# A nanobody against a Bacillota N-acetyltransferase domain-containing protein

The target, an N-acetyltransferase domain-containing protein from Bacillota: MGDVFDALPVLETNRLKLRKITVGDVEDMYLYCSNEEVPRYASWNPHKTITETKEAIERVLVQWDNKSLVHWGIEYKENSRLIGTIEFATWDRQHKIAEIGYALSPDYWGKGIATEAAREVIKFGFTHMDLVRIQAKCYLENIGSARVMEKAKMSFEGIIRKGLFIKGRHQDLKMYSILKEEFQSIR

The starting nanobody, numbered sequentially along its chain: QVQLQESGGGLVQAGGSLRLSCTTSGFTSSIDDMSWFRQAPGEEREFVGAINARGGRTDYADSVKGRFTISRDNAKNTFYLQMNSLKTEDTAVYYCAAYRDTGRGLFDYEKYWGQGTQVTVSS

This is the structural model for those sequences.
């Protein structure tokens, strides 16, 4: 298989299809990106108009040629709706490290869906992207995200004190990671 | 302080051409992409086109495809919108927007708007 940006593979789990985002996803994406709860523990603000969501999708499509951001739309197989996104927010090819991030519709929280998507993307990272470490960060108060990382078998590394200045305050961040050898030992 | 300044707007006859400029200043790192938008009176702001960081990939709204071209000159910190074969329907305030990724995900980017420049296409 060539460069991941030349042909992003569709990944499938029991309930999910992880695929490229398209302009056709704008209405589904707006439903959750406009919900104030979705970016509560993220750096971005809820979308106020469908135009803002379309703008974000169009940016993603243009940015693909920058080869900097590997992402998937999370499609729920039962209803074929786009219910979220999951990505490697950063990818350091020199040091073989990537950082995972996701956003998910609140209607699908508490159902193990974020964990299901994260496990599949972690598998892809270690088997297809030559990674040695996959990491994730969450706000101290984001208990749901911390549980997703723990259920994905990531190890807690500590707290980055005042790691980001976001929405008017410095935020403490939890750091989690999983190493290639840890992934291989649990298969 | 990050600023975007549009220029080049004005009055032009249908079928004519205009070139808009968007000059950027105050960025501590390079801009990852930029977009042009337009807004006619009483209408919602509408996407016109976008260009990526390397300048080689563009995307355009169907209504302007083939007539408008976006380019960038990183040495001058300036983005251009070349508008050809202008129609009365192209009359609007044109805004540039510049984006910088934060490395925290698809929806986590800095966005900066210009003040807008009026384009009026007369019949």
């Amino acid at each position: 298989m060539g460069d991941v940006f030349d042909a992003l593979p569709v990944l499938e789990t029991n309930r999910l299809k992880l695929r490229k985002i398209t302009v056709g996803d704008v209405e589904d994406m707006y439903l959750y990106c406009s919900n104030e709860e979705v970016p509560r523990y993220a750096s971005w603000n809820p979308h106020k108009t469908i135009t803002e969501t379309k703008e974000a999708i169009e940016r993603v499509l243009v940015q693909w040629d920058n080869k900097s951001l590997v992402h998937w739309g999370i499609e729920y197989k039962e209803n074929s709706r786009l219910i979220g996104t999951i990505e490697f927010a950063t990818w350091d090819r020199q040091h073989k490290i990537a950082e995972i991030g996701y956003a998910l519709s609140p209607d699908y929280w508490g159902k193990g869906i974020a964990t299901e998507a994260a496990r599949e993307v972690i598998k892809f990272g270690f088997t297809h992207m030559d990674l040695v470490r996959i990491q994730a960060k969450c706000y101290l108060e984001n208990i749901g995200s911390a549980r997703v990382m723990e259920k994905a078998k990531m190890s807690f590394e500590g707290i980055i004190r005042k790691g980001l200045f976001i929405k008017g305050r410095h935020q403490d961040l939890k750091m989690y990671s999983i190493l290639k050898e840890e992934f291989q030992s649990i298969r | 302080q990050v600023q975007l300044q549009e220029s080049g707007g004005g009055l032009v006859q249908a079928g004519g051409s205009l070139r808009l400029s968007c000059t950027t200043s105050g960025f501590t790192s390079s801009i990852d992409d930029m977009s042009w938008f337009r807004q006619a009176p009483g209408e919602e702001r509408e996407f016109v086109g976008a260009i990526n960081a390397r300048g080689g990939r563009t995307d355009y709204a169907d209504s302007v495809k083939g007539r408008f071209t976006i380019s960038r000159d990183n040495a001058k910190n300036t983005f251009y919108l070349q508008m050809n074969s202008l129609k009365t329907e192209d009359t609007a305030v044109y805004y540039c927007a510049a984006y910088r990724d934060t490395g925290r995900g698809l929806f986590d980017y800095e966005k900066y708007w210009g003040q807008g420049t009026q384009v009026t296409v007369s019949s």

All structures and outcomes described here were predicted by computation, and none was checked by experiment.

## CDR2 and CDR3 at the target's helix and loop

The first mutant, Ala53Gly/Tyr99Ile, brought a large predicted loss in complex formation relative to the starting design, which remained the template. Ala53 in CDR2 had only grazed target Asn66, whereas Tyr99 in CDR3 had rested against Glu55 and Arg59 of a target helix and hydrogen-bonded to Glu55. The shorter, branched isoleucine may have covered that surface poorly, but the mutant could not be placed reliably on the target.

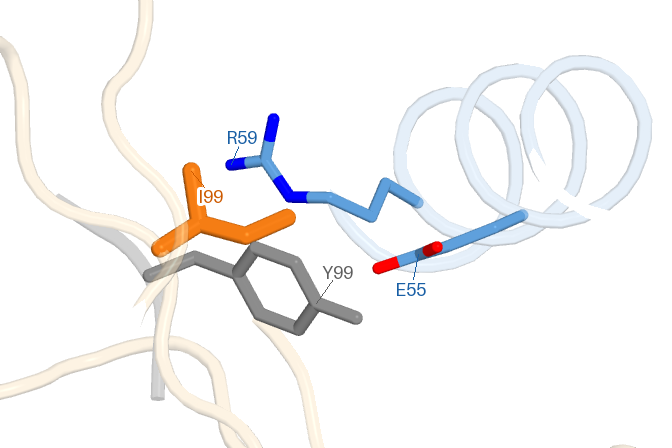
Tyr99Ile laid onto the template's pose, with the old side chain gray, the new one orange, and target Glu55 and Arg59 blue. These views use one predicted model apiece and draw its polar contacts as dashes; only those that persist from model to model count as bonds in the text.

Engineered into the template, Asn52Gly/Tyr99Phe/Arg104Lys was predicted to loosen binding greatly. Asn52 in CDR2 had touched target Val62, while Arg104 in CDR3 had hydrogen-bonded to Ser43 in a target loop and leaned on target Leu164. The swaps kept the ring at 99 and the charge at 104, yet no dependable pose emerged, and the cost could not be divided among them.

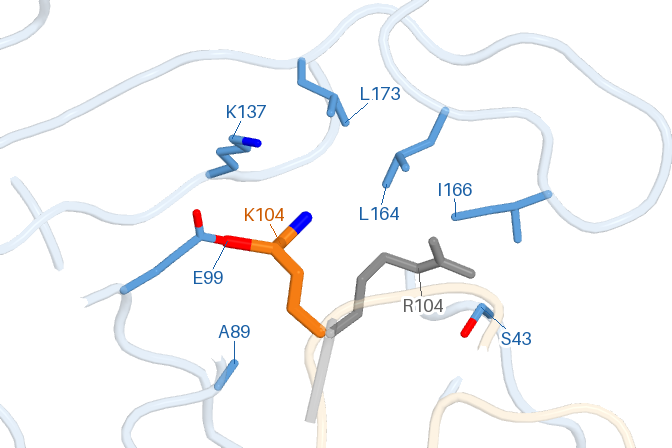
Arg104Lys amid target residues including Ser43, Ala89 and Leu164.

Applied to the template, Arg104Gln/Phe107Asn/Tyr109Met strongly disfavored modelled binding. All three swaps lay in CDR3, where Phe107 had nestled among target Met29, Cys33, Trp44, His47 and Ala56, and Tyr109 had lain against target Arg59. A small polar amide was probably a poor match for the largely nonpolar pocket around Phe107, although the mutant's own contacts were uncertain.

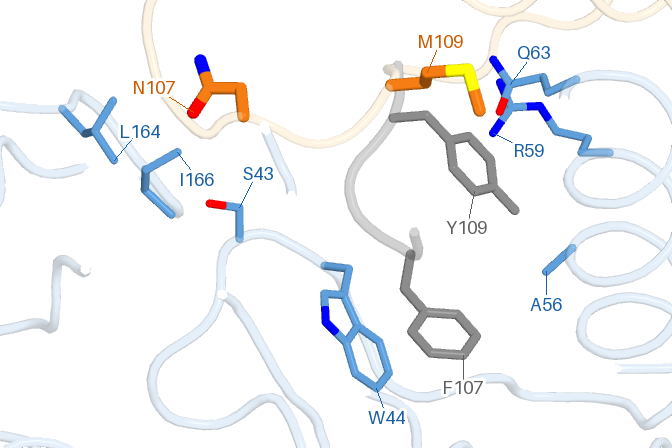
Phe107Asn and Tyr109Met laid onto the template's pose, near target Trp44, Ala56 and Arg59.

For Asn52Tyr/Arg54Thr, the computed consequence was a large loss in complex formation. Besides Asn52's contact with target Val62, this part of CDR2 had supplied a hydrogen bond from Arg54 to the backbone of target Asp65. Tyrosine might have crowded the helix, or threonine fallen short of it; there was no trustworthy pose to decide between these readings.

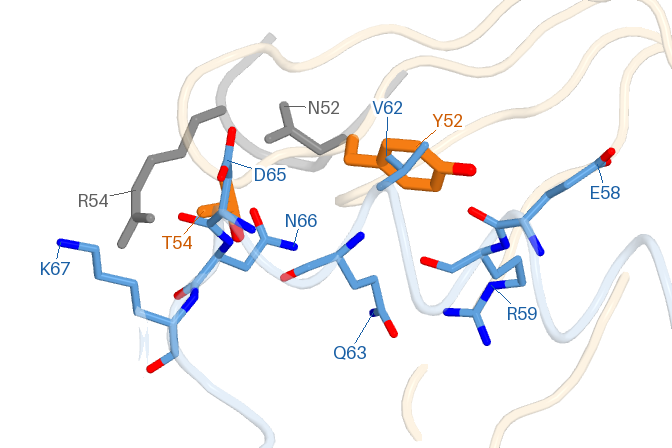
Asn52Tyr and Arg54Thr superimposed on the template's pose, beside target Val62, Asp65 and Asn66.

Built into the template, Arg57Lys/Arg104Ser loosened predicted binding, though less severely than the preceding mutants. Arg57 in CDR2 had lain against target Asp65 and formed a salt bridge with it. Lysine retained the charge with a different shape, and serine gave up Arg104's long reach, but the unresolved binding mode left the cause open.

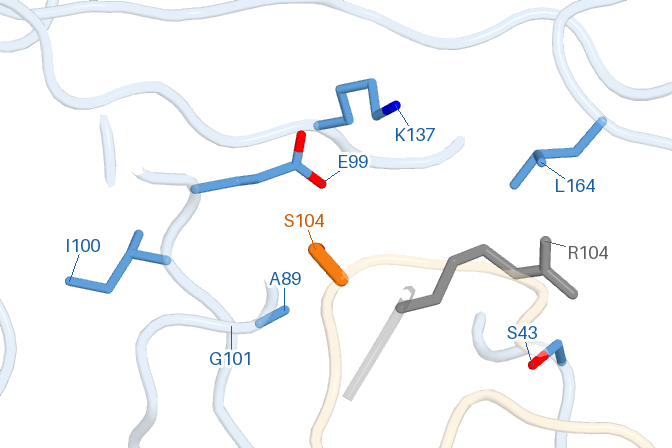
Arg104Ser with target Ser43, Ala89 and Leu164 among the surrounding residues.

Tyr99Ile/Arg104Gly was computed to disfavor binding heavily. It removed both the ring that had met target Glu55 and Arg59 and the side chain that had reached target Ser43 and Leu164. No credible placement was found, and this mutant alone could not separate the two effects.

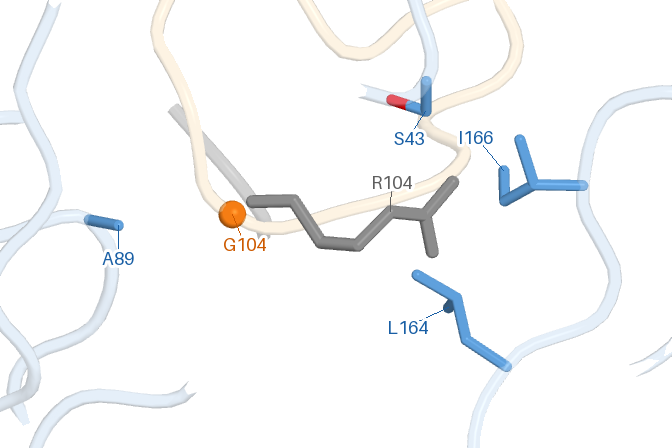
Arg104Gly beside target Ser43, Ala89, Leu164 and Ile166.

The related Tyr99Leu/Arg104Gly also meant a large predicted loss in complex formation. Leucine branches farther from the backbone than isoleucine, but it too failed to give a settled pose. This suggested that aliphatic bulk was no substitute for tyrosine against the target's charged helix.

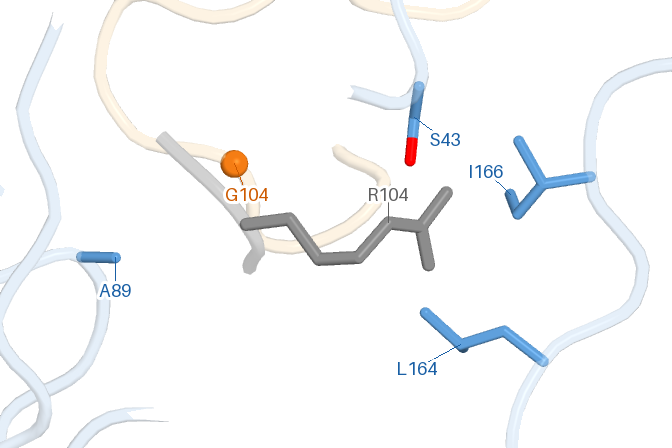
Arg104Gly laid onto the template's pose, with target Ser43, Ala89, Leu164 and Ile166.

Introduced into the template, Arg57Ser/Tyr99Arg was expected to weaken binding sharply. Serine could not reproduce the salt bridge to target Asp65. Arginine at 99 might in principle have paired with target Glu55, but it also risked repulsion from target Arg59, and the modelled complex was too uncertain to show either.

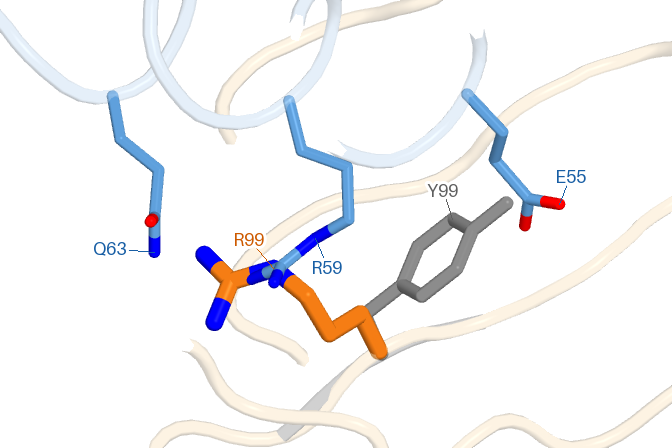
Tyr99Arg superimposed on the template's pose, near target Glu55, Arg59 and Gln63.

## CDR3 at the pocket and strands, with CDR2 alongside

Applied to the template, Gly105Ala/Phe107Tyr strongly disfavored predicted binding. Gly105 had brushed the target's strand residues Glu87 and Ala89, and Phe107 had occupied the pocket lined by target Met29 and Trp44. Only a methyl and a hydroxyl were added, yet no reliable pose remained. The loop may have needed glycine's backbone freedom, or the pocket may have had no room for a polar group.

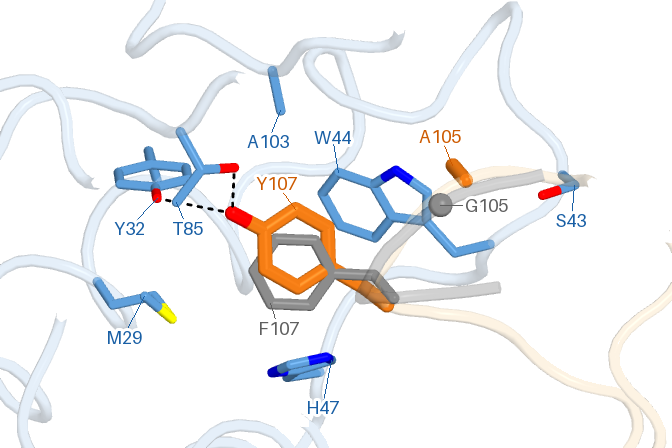
Gly105Ala and Phe107Tyr among target residues including Met29, Trp44, His47 and Thr85.

Ala53Leu/Arg104Gly yielded a predicted gain in complex formation and became the template. Leu53 made no lasting contact, and Gly104 traded arginine's interactions for a light touch on target Glu87 and Ala89. Elsewhere, framework Arg45 gained a salt bridge to target Glu55, framework Phe47 reached target Val62, and binder Asn52 shifted from Val62 to target Asn66. Binder Arg57 stopped resting on target Asp65, and Tyr99 lost its hydrogen bond to Glu55.

The gain therefore seemed to come from a resettling of the interface, which could not be credited to either swap alone. Because Arg104Gly was tolerated here, the swaps at 99 became the likelier culprits in the earlier mutants that contained it.

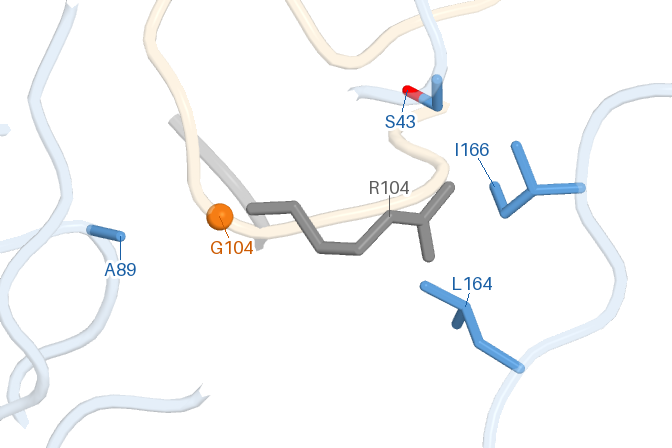
Arg104Gly shown against target Ser43, Ala89, Leu164 and Ile166.

## Around target Ser43 and Asn66

Engineered into the new template, Ala50Trp/Asp108Gly greatly loosened computed binding. In CDR2, tryptophan kept alanine's contact with target Val62 and extended to Asn66, but binder Asn52 lost its hold on Asn66 and binder Asp101 its salt bridge to target Arg59. In CDR3, Asp108 had hydrogen-bonded to both the side chain and backbone of target Ser43, whereas glycine merely skimmed Ser43 and Trp44. The added bulk apparently did not repay the lost polar interactions.

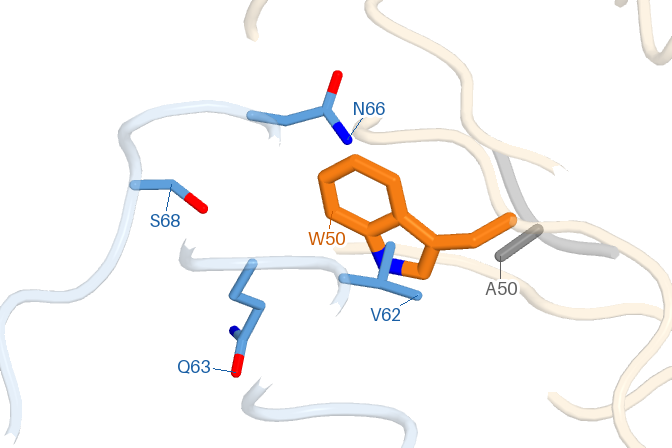
Ala50Trp beside target Val62, Gln63, Asn66 and Ser68.

Asp33Ala/Asn52Ser/Gly105Ser was predicted to disfavor binding severely. Alanine removed the charge with which Asp33 in CDR1 had paired with target Arg59, a plausible source of the loss. However, the mutant also shortened the side chain facing target Asn66 and again replaced Gly105, and its position on the target was undetermined.

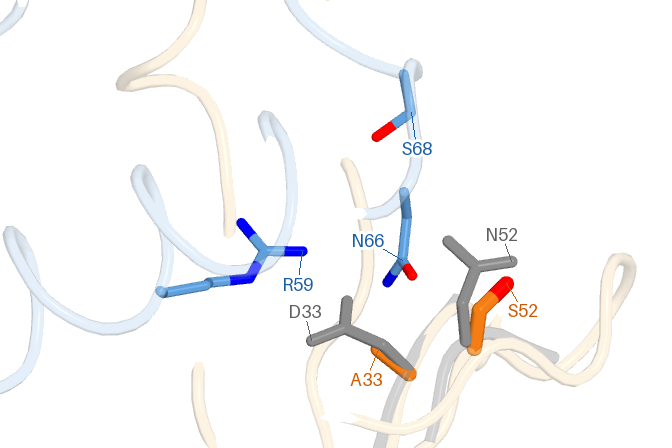
Asp33Ala and Asn52Ser laid onto the template's pose, with target Arg59, Asn66 and Ser68.

The modelled consequence of Arg57Thr/Thr102Ile was a gain in complex formation, and both swaps were carried forward. In the template, Arg57 had rested on target Asn66 with its positive charge close to target Lys67; threonine kept the contact without the charge. In CDR3, Ile102 replaced threonine's hydrogen bond to target Ser43 with van der Waals contact. Relief of repulsion, a closer fit, or both could have accounted for the gain.

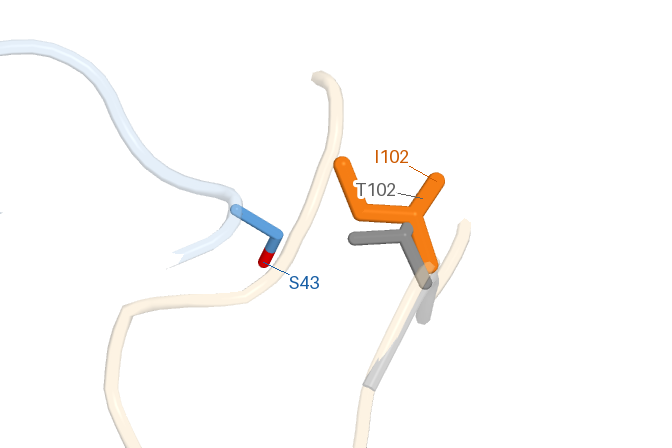
Thr102Ile next to target Ser43.

## The helix from target Arg59 to Asn66

Built into this template, Asp33Lys/Asp59Ile/Ile102Leu was predicted to loosen binding drastically. Lysine put a positive charge where Asp33 had paired with target Arg59, which was probably unfavorable. Binder Asp59 in CDR2 had touched target Val62 and the like-charged Asp65, and Ile102 had lain against target Ser43. With no convincing pose, any benefit from neutralizing position 59 or reshaping 102 stayed hidden.

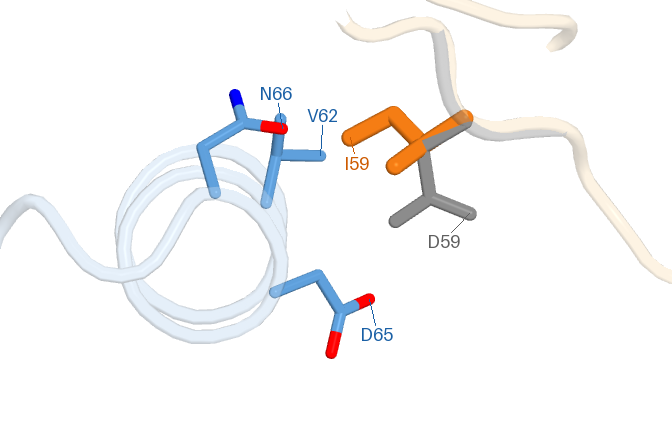
Asp59Ile superimposed on the template's pose, beside target Val62, Asp65 and Asn66.

Applied to the template, Ser29Phe/Asp32Asn/Gly55Ser favored predicted binding, and the mutant took its place. Positions 29 in CDR1 and 55 in CDR2 made no persistent target contact before or after, and residue 32 only grazed target Arg59 in either form. The contacts did not explain the gain.

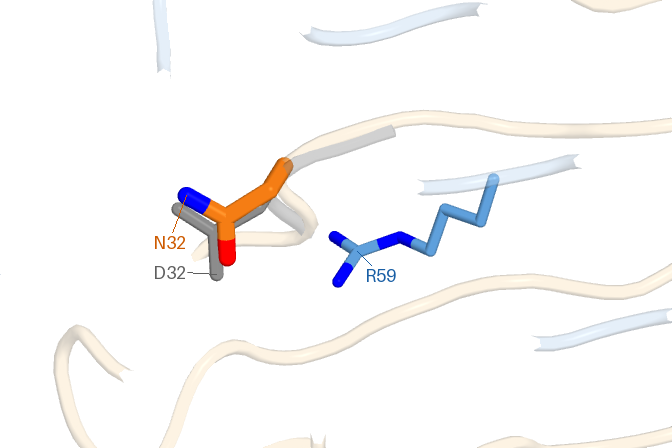
Asp32Asn next to target Arg59.

Thr57Arg/Tyr99Ala produced a large computed loss in complex formation and was not kept. Residue 57 still met target Asn66, and even alanine at 99 still touched target Arg59. Elsewhere in CDR3, Leu106 moved from target Leu69 to His71, Tyr109 reached target Ala56, and Lys111 lost its salt bridge to target Glu55. The tyrosine may have braced the loop, and the restored arginine may have renewed the repulsion from target Lys67.

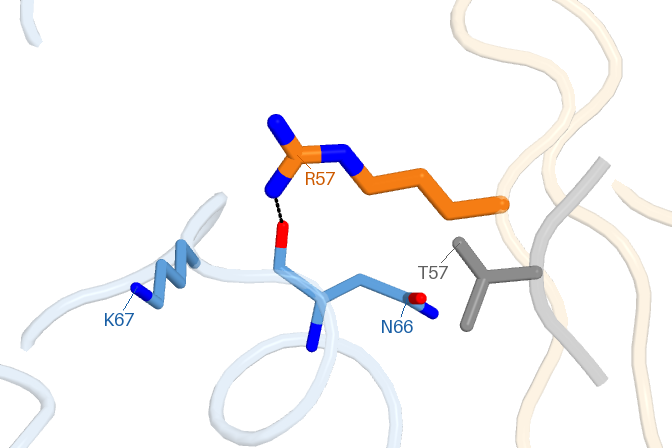
Thr57Arg beside target Asn66 and Lys67.

## The interface as a whole

The best design combined Ser29Phe/Asp32Asn/Ala53Leu/Gly55Ser/Arg57Thr/Thr102Ile/Arg104Gly. It was predicted to bind far better than the starting nanobody, and its interface was modelled with confidence.

Its sequence: QVQLQESGGGLVQAGGSLRLSCTTSGFTFSINDMSWFRQAPGEEREFVGAINLRSGTTDYADSVKGRFTISRDNAKNTFYLQMNSLKTEDTAVYYCAAYRDIGGGLFDYEKYWGQGTQVTVSS

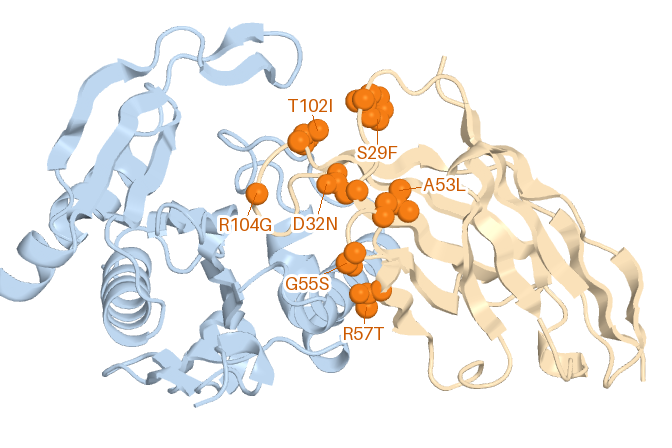
The final complex, with the target pale blue, the binder pale orange, and side chains that differ from the start as orange spheres.

The predictions favored a binder that matched the charges of the target's helix. Acidic Asp33 and Asp101 paired with target Arg59, against which Tyr99 and Tyr109 also lay. Basic Arg45 and Lys111 paired with target Glu55, supported by the framework aromatics Phe37 and Trp113. Farther along, Phe47 and the small Ala50 covered target Val62, and neutral Thr57 met target Asn66.

Beyond the charged patch, the models favored hydrophobic CDR3 side chains: Phe107 in the pocket around target Met29 and Trp44, and Leu106 against target Val60, Leu69, Thr85 and Glu87, with a backbone hydrogen bond to Glu87. Target Ser43 took a hydrogen bond from Asp108 and nonpolar contact from Ile102, and no long side chain was needed at binder position 104.

The predictions disfavored mutants that replaced Tyr99, Phe107, Gly105 or Asn52, removed the acid at 33 or 108, or put a bulky residue at 50. Since every swap was tried in company with others, these cautions applied to combinations, with the most repeated evidence pointing to keeping tyrosine at 99.